Q: What is the target?

A: It is a DUF5680 domain-containing protein, or possibly one domain of it, from a Candidatus Bathyarchaeota archaeon.

Q: The target sequence is: MELEDFLVMAKKSTNGSQEAEPVQLNDGSKEYRFEMENYVFRDRFFGGNPFVGEEVVYWKGDPIWSMNYYGKATSRTPEEVFKFLTKVLGAVEKKKPYRGTERFSDGLWEYRFMSRGNVYSFWGEEEVINNGIKVHWLRFHGGEIGEQPINTIGV

The starting design, a 66-residue minibinder, is: MKEIEFRIKAKSRAIVKLPDGQKVRVYYWNEETKEFLPTLSIKRAKDGKISLYSAGDYDYKVILLD

Predicted complex (target, then binder):
Amino acid sequence: MELEDFLVMAKKSTNGSQEAEPVQLNDGSKEYRFEMENYVFRDRFFGGNPFVGEEVVYWKGDPIWSMNYYGKATSRTPEEVFKFLTKVLGAVEKKKPYRGTERFSDGLWEYRFMSRGNVYSFWGEEEVINNGIKVHWLRFHGGEIGEQPINTIGV
Amino acid sequence: MKEIEFRIKAKSRAIVKLPDGQKVRVYYWNEETKEFLPTLSIKRAKDGKISLYSAGDYDYKVILLD
Repeated sequence: MELEDFLVMAKKSTNGSQEAEPVQLNDGSKEYRFEMENYVFRDRFFGGNPFVGEEVVYWKGDPIWSMNYYGKATSRTPEEVFKFLTKVLGAVEKKKPYRGTERFSDGLWEYRFMSRGNVYSFWGEEEVINNGIKVHWLRFHGGEIGEQPINTIGV
Repeated sequence: MKEIEFRIKAKSRAIVKLPDGQKVRVYYWNEETKEFLPTLSIKRAKDGKISLYSAGDYDYKVILLD
């Protein structure tokens, strides 16, 4: 199973699922976990609005990939934004498995993200528009992580 | 009903009908270890169901919690 396939499965099972329940941690955060075969996924996040979090993937116990995000709902009813975002996150695709799909619409609700790089080194941003009004923004970045990526460039 | 077993075909989704608000733990069959292992996913049924996506062909088991 490739990393991208695991990410899609993990995210659809957790932050992209209306039915998923995170665990409350004693540091003030909440956390989703998902494990299959040799992969473990963690999504640990703080706050309600604005919010910050990080996703980490482990292979055989070693962290190999991560994404950080920071976002805010700018609506007077942020719960509606978060409900829509969960639906969007549930549409995550293998090609760019960062947030949701690059574009998603449901009536007057519109979502998009833009990114640069690839799954191994990327950054980007997303927004939600409701009835022509921007009601959410978020920035994200991440990629592969390891102890010594020393000669990855120029050799 | 204490547990439900089913298979999900790769890149597809299964709907499991459950009493609304029913909490479950999700397990999968690991071919290497020859046992059901926890996915660590905990779900609560909404609108009388849960939905599970699978990227590969796996056997699943949901265990109902009370």

Where does it sit?

A: It lies across a helical stretch of the target bearing Met9, Lys12 and Ser13, a loop including Glu19 and Glu21, and a strand running from Arg33 to Met36. All structures and effects on binding here are computed estimates, not measurements.

Q: Each step mutates the best design so far and is compared with it. Suppose Lys43Leu is introduced into the binder. What happens to binding?

A: Lys43 touches the target's Ser13, hydrogen-bonds to Ser17 and forms a salt bridge with Glu19. Binding likely improves, and the mutation is kept. Leu43 rests against Glu19 and Ala20, while binder Ser51 loses its backbone hydrogen bond to Glu19. Nonpolar contact may be worth more here than polar bonds that compete with water.

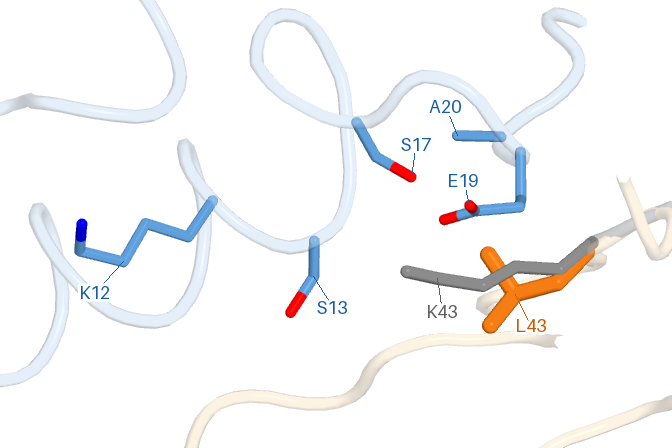
Lys43Leu near target Ser13, Ser17, Glu19 and Ala20, with the old side chain gray, the new one orange and target residues blue. The close-ups each come from a single predicted structure, whose polar contacts are dashed; only those that persist from model to model count as bonds in the text.

Q: Is Thr39Trp/Ile42Gln/Ile50Tyr/Ser51Lys favourable or unfavourable?

A: Binder Thr39 touches target Phe34 and pairs backbones with Glu35, Ile42 pairs backbones with Glu21, Ile50 contacts Glu19, and Ser51 grazes it. The prediction is strongly unfavourable. The binder can no longer be placed reliably, and no single mutation can be blamed.

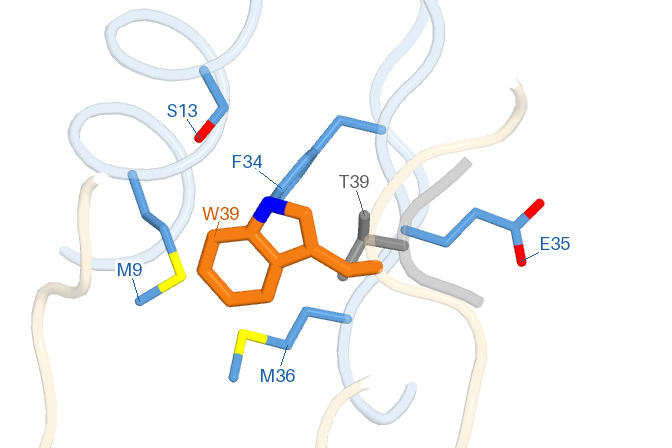
Thr39Trp with target Phe34, Glu35 and Met36.

Q: Does Thr39Glu/Leu40Ala/Ala55Phe/Tyr58Arg leave affinity intact?

A: Besides Thr39's contacts, binder Leu40 meets target Arg33 and Glu35, Ala55 meets Met9, and Tyr58 lies against Met1, Met36 and Glu37, hydrogen-bonding to the last. Predicted affinity drops sharply. No dependable arrangement emerges, so there are no contacts to explain the loss.

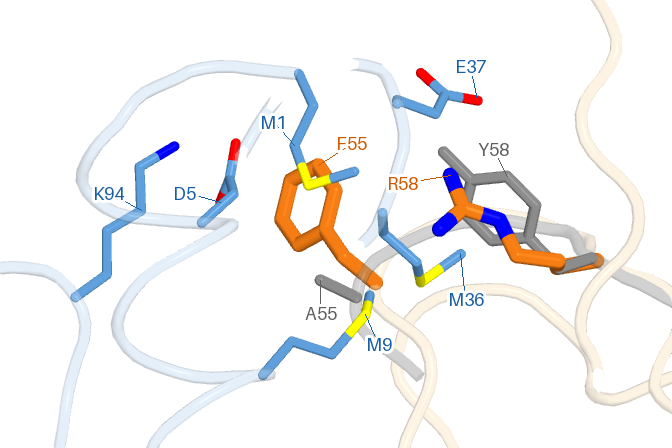
Tyr58Arg and Ala55Phe, laid onto the earlier design's pose, near target Met1, Asp5, Met9, Met36 and Glu37.

Q: Does the binder bind better with Thr39Met?

A: Thr39 is the loop residue beside target Phe34 and Glu35. Predicted binding is about the same, so threonine stays. Met39 keeps both the Phe34 contact and the backbone bond, which needs no particular side chain. Binder Leu40 shifts toward Ser13 and Phe34, while Ile42 loses its bond to Glu21, so gains and losses may cancel.

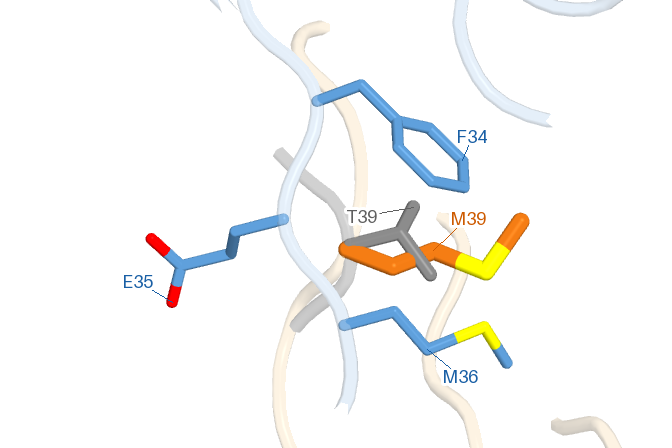
Thr39Met with target Phe34, Glu35 and Met36.

Q: Which direction does binding move with Tyr60Glu?

A: Tyr60, on a binder strand, only brushes target Met9 and Met36. Binding is predicted to move steeply downward. Glu60 just reaches Met36, and binder Tyr58 loses Met1. These small changes hardly explain the drop, though a charge beside methionines, on an acidic target, may be costly.

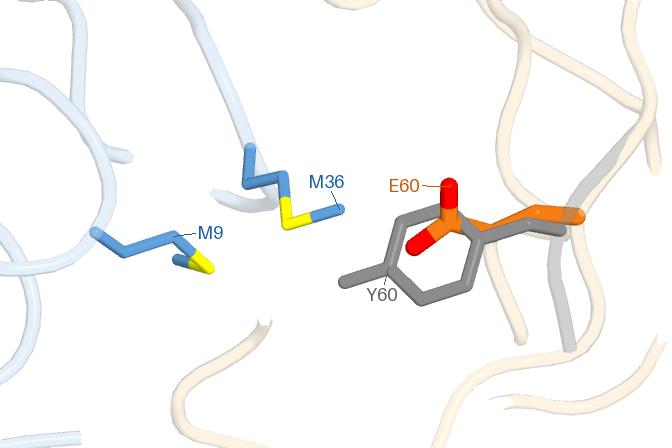
Tyr60Glu with target Met9 and Met36.

Q: Suppose Ser41Tyr is introduced. What happens?

A: Ser41, in a binder loop, makes only glancing contact with target Ser13, Arg33 and Phe34. Binding probably changes little, and serine stays. Tyr41 lies against Arg33 and Glu35 and hydrogen-bonds to Glu35, but binder Leu40 gives up those same partners for Ser13 and Phe34. The neighbours seem mostly to trade places.

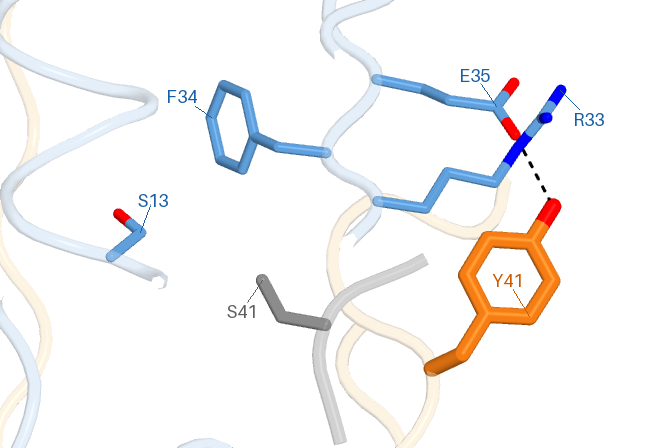
Ser41Tyr with target Ser13, Arg33, Phe34 and Glu35.

Q: Is Arg13Thr favourable or unfavourable?

A: Arg13, on a binder strand, sits close to the target's Lys12, also positive. The mutation is predicted to be favourable and is carried forward. Thr13 makes no lasting target contact, and binder Ser51 regains its backbone bond to Glu19. Relief of charge repulsion is the likely reason.

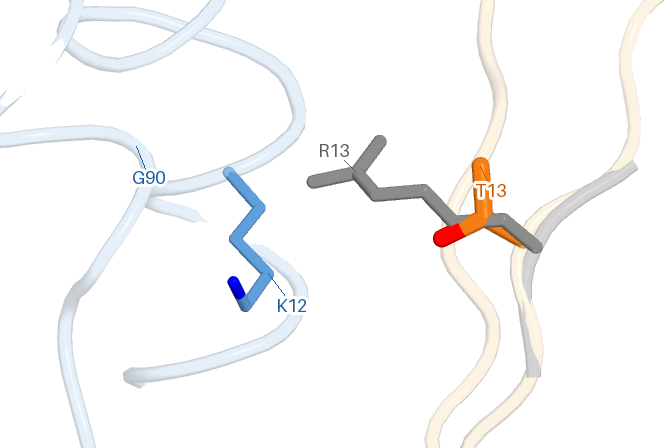
Arg13Thr with target Lys12 and Gly90.

Q: Does Tyr58Gln leave affinity intact?

A: Tyr58, on a binder strand, covers target Met1, Met36 and Glu37 and hydrogen-bonds to Glu37. No, predicted affinity drops. Gln58 only skims Met36, and binder Lys46 loses its bond to the Gln18 backbone. Binder Tyr60 gains contact with Met36, apparently too little to replace the lost ring and Glu37 bond.

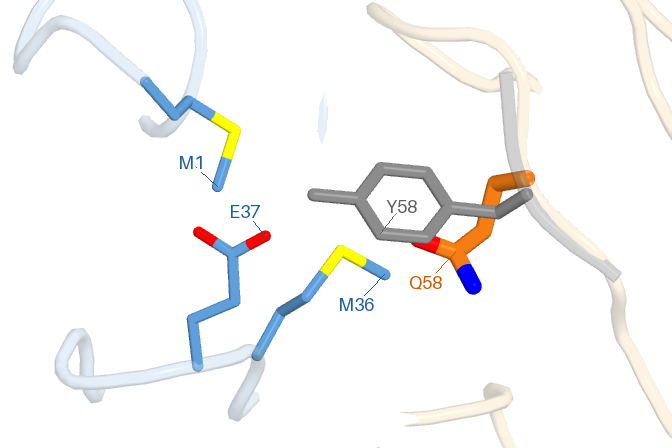
Tyr58Gln with target Met1, Met36 and Glu37.

Q: Does the binder bind better with Thr39Glu alone?

A: Thr39 still touches target Phe34 and pairs backbones with Glu35. No, predicted binding is far worse. Glu39 keeps both interactions and adds Met36, so the contacts do not explain it. Since methionine is tolerated, the likely problem is a negative charge against nonpolar residues and near Glu35. This may also have contributed to the earlier combined loss.

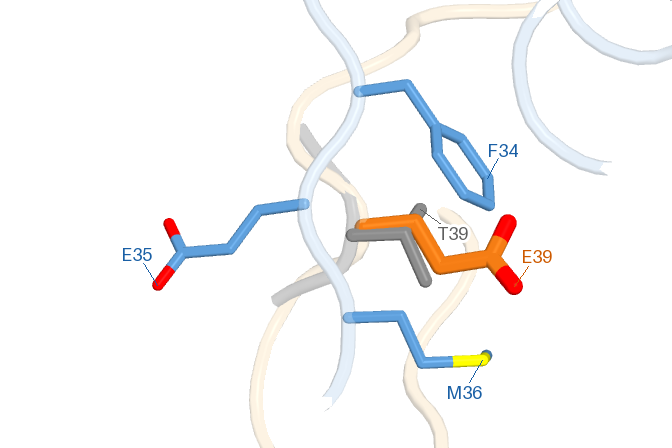
Thr39Glu with target Phe34, Glu35 and Met36.

Q: Which direction does binding move with Tyr58Arg alone?

A: This again removes the ring against target Met1, Met36 and Glu37. Predicted binding stays flat, and tyrosine is retained. Arg58 lies along Met36 and forms a salt bridge with Glu37. Tyrosine and arginine both engage these residues, whereas glutamine hardly does, which may explain the pattern.

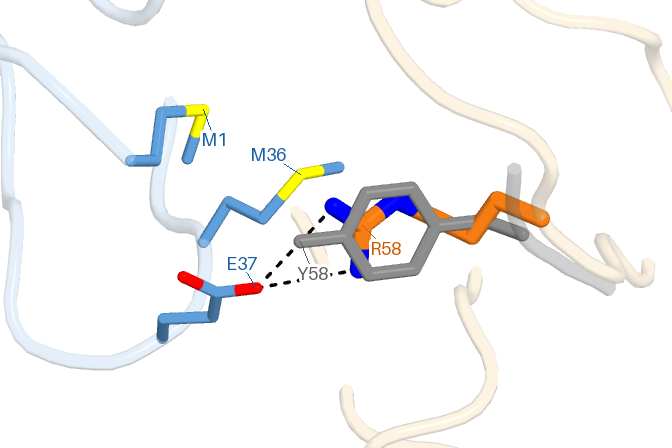
Tyr58Arg with target Met1, Met36 and Glu37.

Q: Suppose Ala55Gly is introduced. What happens?

A: Ala55, in a binder loop, touches target Asp5 and Met9. Little change in binding is expected, and alanine stays. Gly55 keeps only faint contact with Met9, while binder Tyr60 gains Met36. The methyl group seems to contribute little.

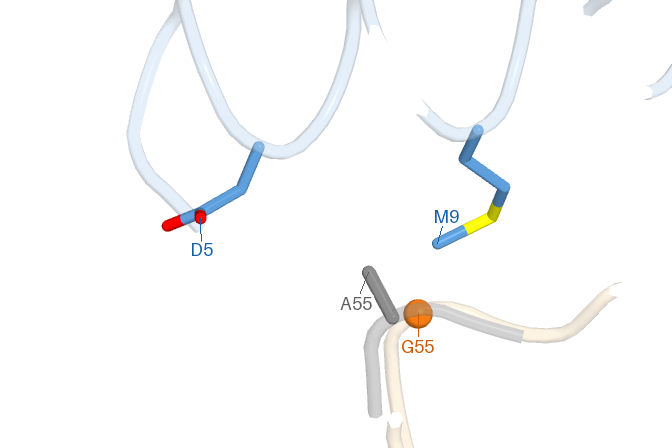
Ala55Gly with target Asp5 and Met9.

Q: Is Pro38Phe/Arg44Lys/Ile50Tyr/Tyr53Thr favourable or unfavourable?

A: Binder Pro38 grazes target Glu35. Arg44 pairs backbones with Glu19 and forms a salt bridge with Glu21, Ile50 touches Glu19, and Tyr53 covers Val8, Met9 and Lys12. The set is predicted to be very unfavourable. The binder's placement becomes uncertain. Losing the ring at 53 is one possible cause, but no mutation is isolated.

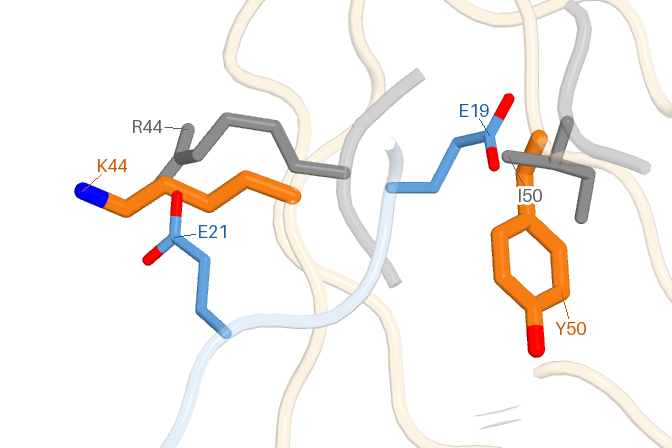
Arg44Lys and Ile50Tyr with target Glu19 and Glu21.

Q: Does Ser41Leu leave affinity intact?

A: Ser41 scarcely reaches target Ser13, Arg33 and Phe34. Predicted affinity actually increases, and leucine is kept. Leu41 settles against Ser13 and Phe34, though binder Ile50 loses Glu19. Unlike tyrosine, it appears to fill this space without displacing Leu40 from its partners.

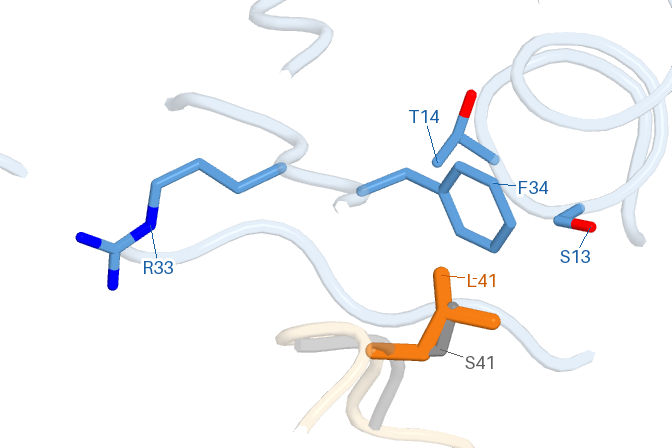
Ser41Leu with target Ser13, Thr14, Arg33 and Phe34.

Q: Does the binder bind better with Ala55Pro?

A: In the current design, Ala55 touches target Met9. No, predicted binding is worse. Pro55 keeps that contact and binder Tyr60 gains Met9, so the contacts offer no explanation. Proline's rigid backbone may strain a loop that accepts alanine and glycine.

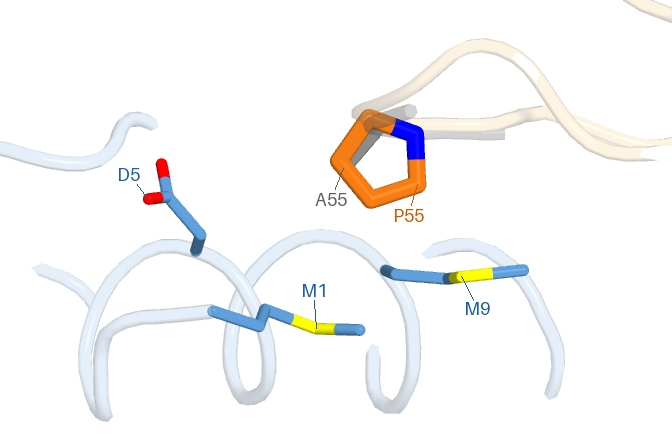
Ala55Pro with target Met1, Asp5 and Met9.

Q: Which direction does binding move with Lys23Arg?

A: Lys23, on a binder strand, forms a salt bridge with target Glu21. Predicted binding stays level, so lysine remains. Arg23 makes the same bridge, and binder Ile42 adds contact with Glu21. Either positive side chain seems to serve.

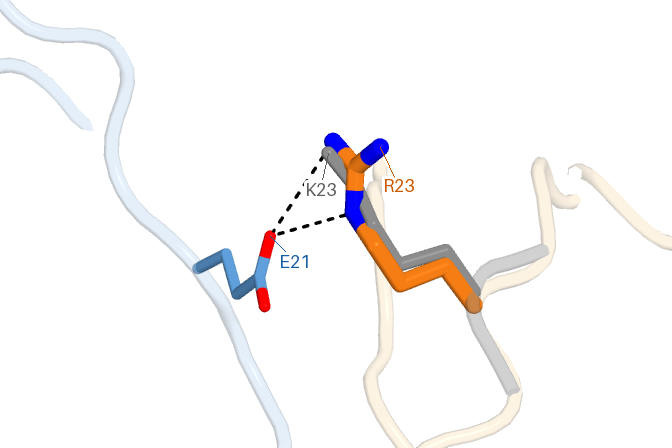
Lys23Arg with target Glu21.

Q: Suppose Leu40Tyr/Asp47Asn/Tyr53Trp/Ala55Val is introduced. What happens?

A: Binder Leu40 touches target Arg33 and Glu35, Asp47 has no persistent partner, Tyr53 touches Met9 and Lys12, and Ala55 touches Met9. Binding likely improves, and all four are kept. Tyr40 retains leucine's partners and Asn47 remains free. Trp53 adds Val8, Val55 adds Met1 and Asp5, and binder Tyr60 gains Met9. Fuller coverage of the helix may help, as may one less negative charge, but the credit cannot be divided.

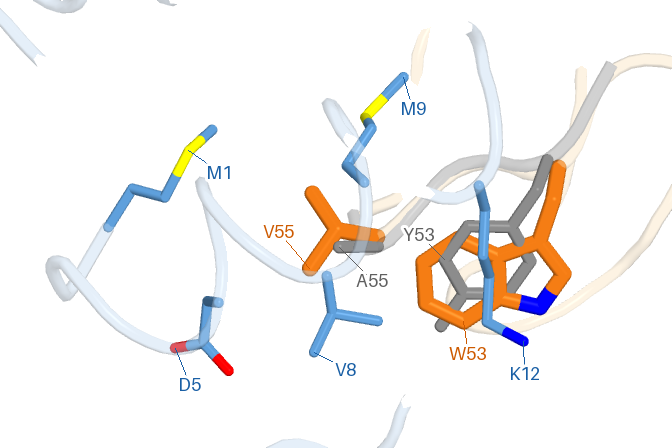
Tyr53Trp and Ala55Val with target Met1, Asp5, Val8, Met9 and Lys12.

Q: Which design is best overall?

A: The one just made, carrying Arg13Thr/Leu40Tyr/Ser41Leu/Lys43Leu/Asp47Asn/Tyr53Trp/Ala55Val. It is predicted to bind far better than the start, with a confidently modelled interface.

Its sequence is: MKEIEFRIKAKSTAIVKLPDGQKVRVYYWNEETKEFLPTYLILRAKNGKISLWSVGDYDYKVILLD

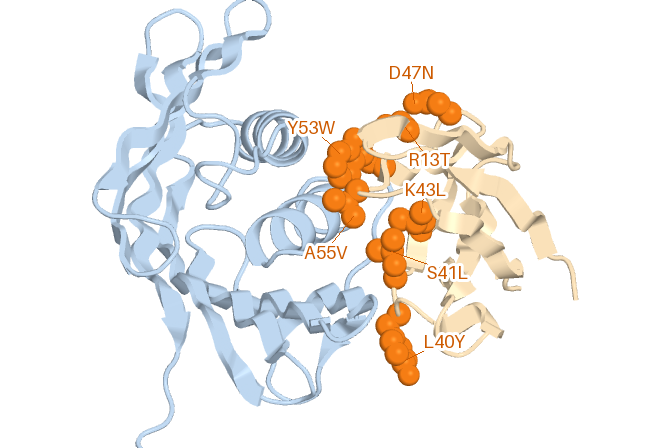
The final complex, with the target pale blue, the binder pale orange and side chains that differ from the start as orange spheres.

Q: What does this target want from a binder?

A: The predictions favour nonpolar cover for the target's Val8, Met9 and Met36, supplied by binder Trp53, Val55, Tyr58 and Tyr60, though Trp53 and Val55 appear only in combination. Position 58 takes tyrosine or arginine, either of which also engages target Glu37. Leucine is favoured at 41, against target Ser13 and Phe34, and at 43, against Glu19 and Ala20.

Backbone hydrogen bonds from binder positions 39, 42 and 44 hold target Glu35, Glu21 and Glu19, with uncharged threonine or methionine suiting 39. Positive side chains at 23 and 44 pair with target Glu21, and binder Lys49 pairs with Glu19.

The predictions argue against glutamate at binder positions 39 and 60, glutamine at 58, proline at 55, and arginine at 13, beside the target's Lys12.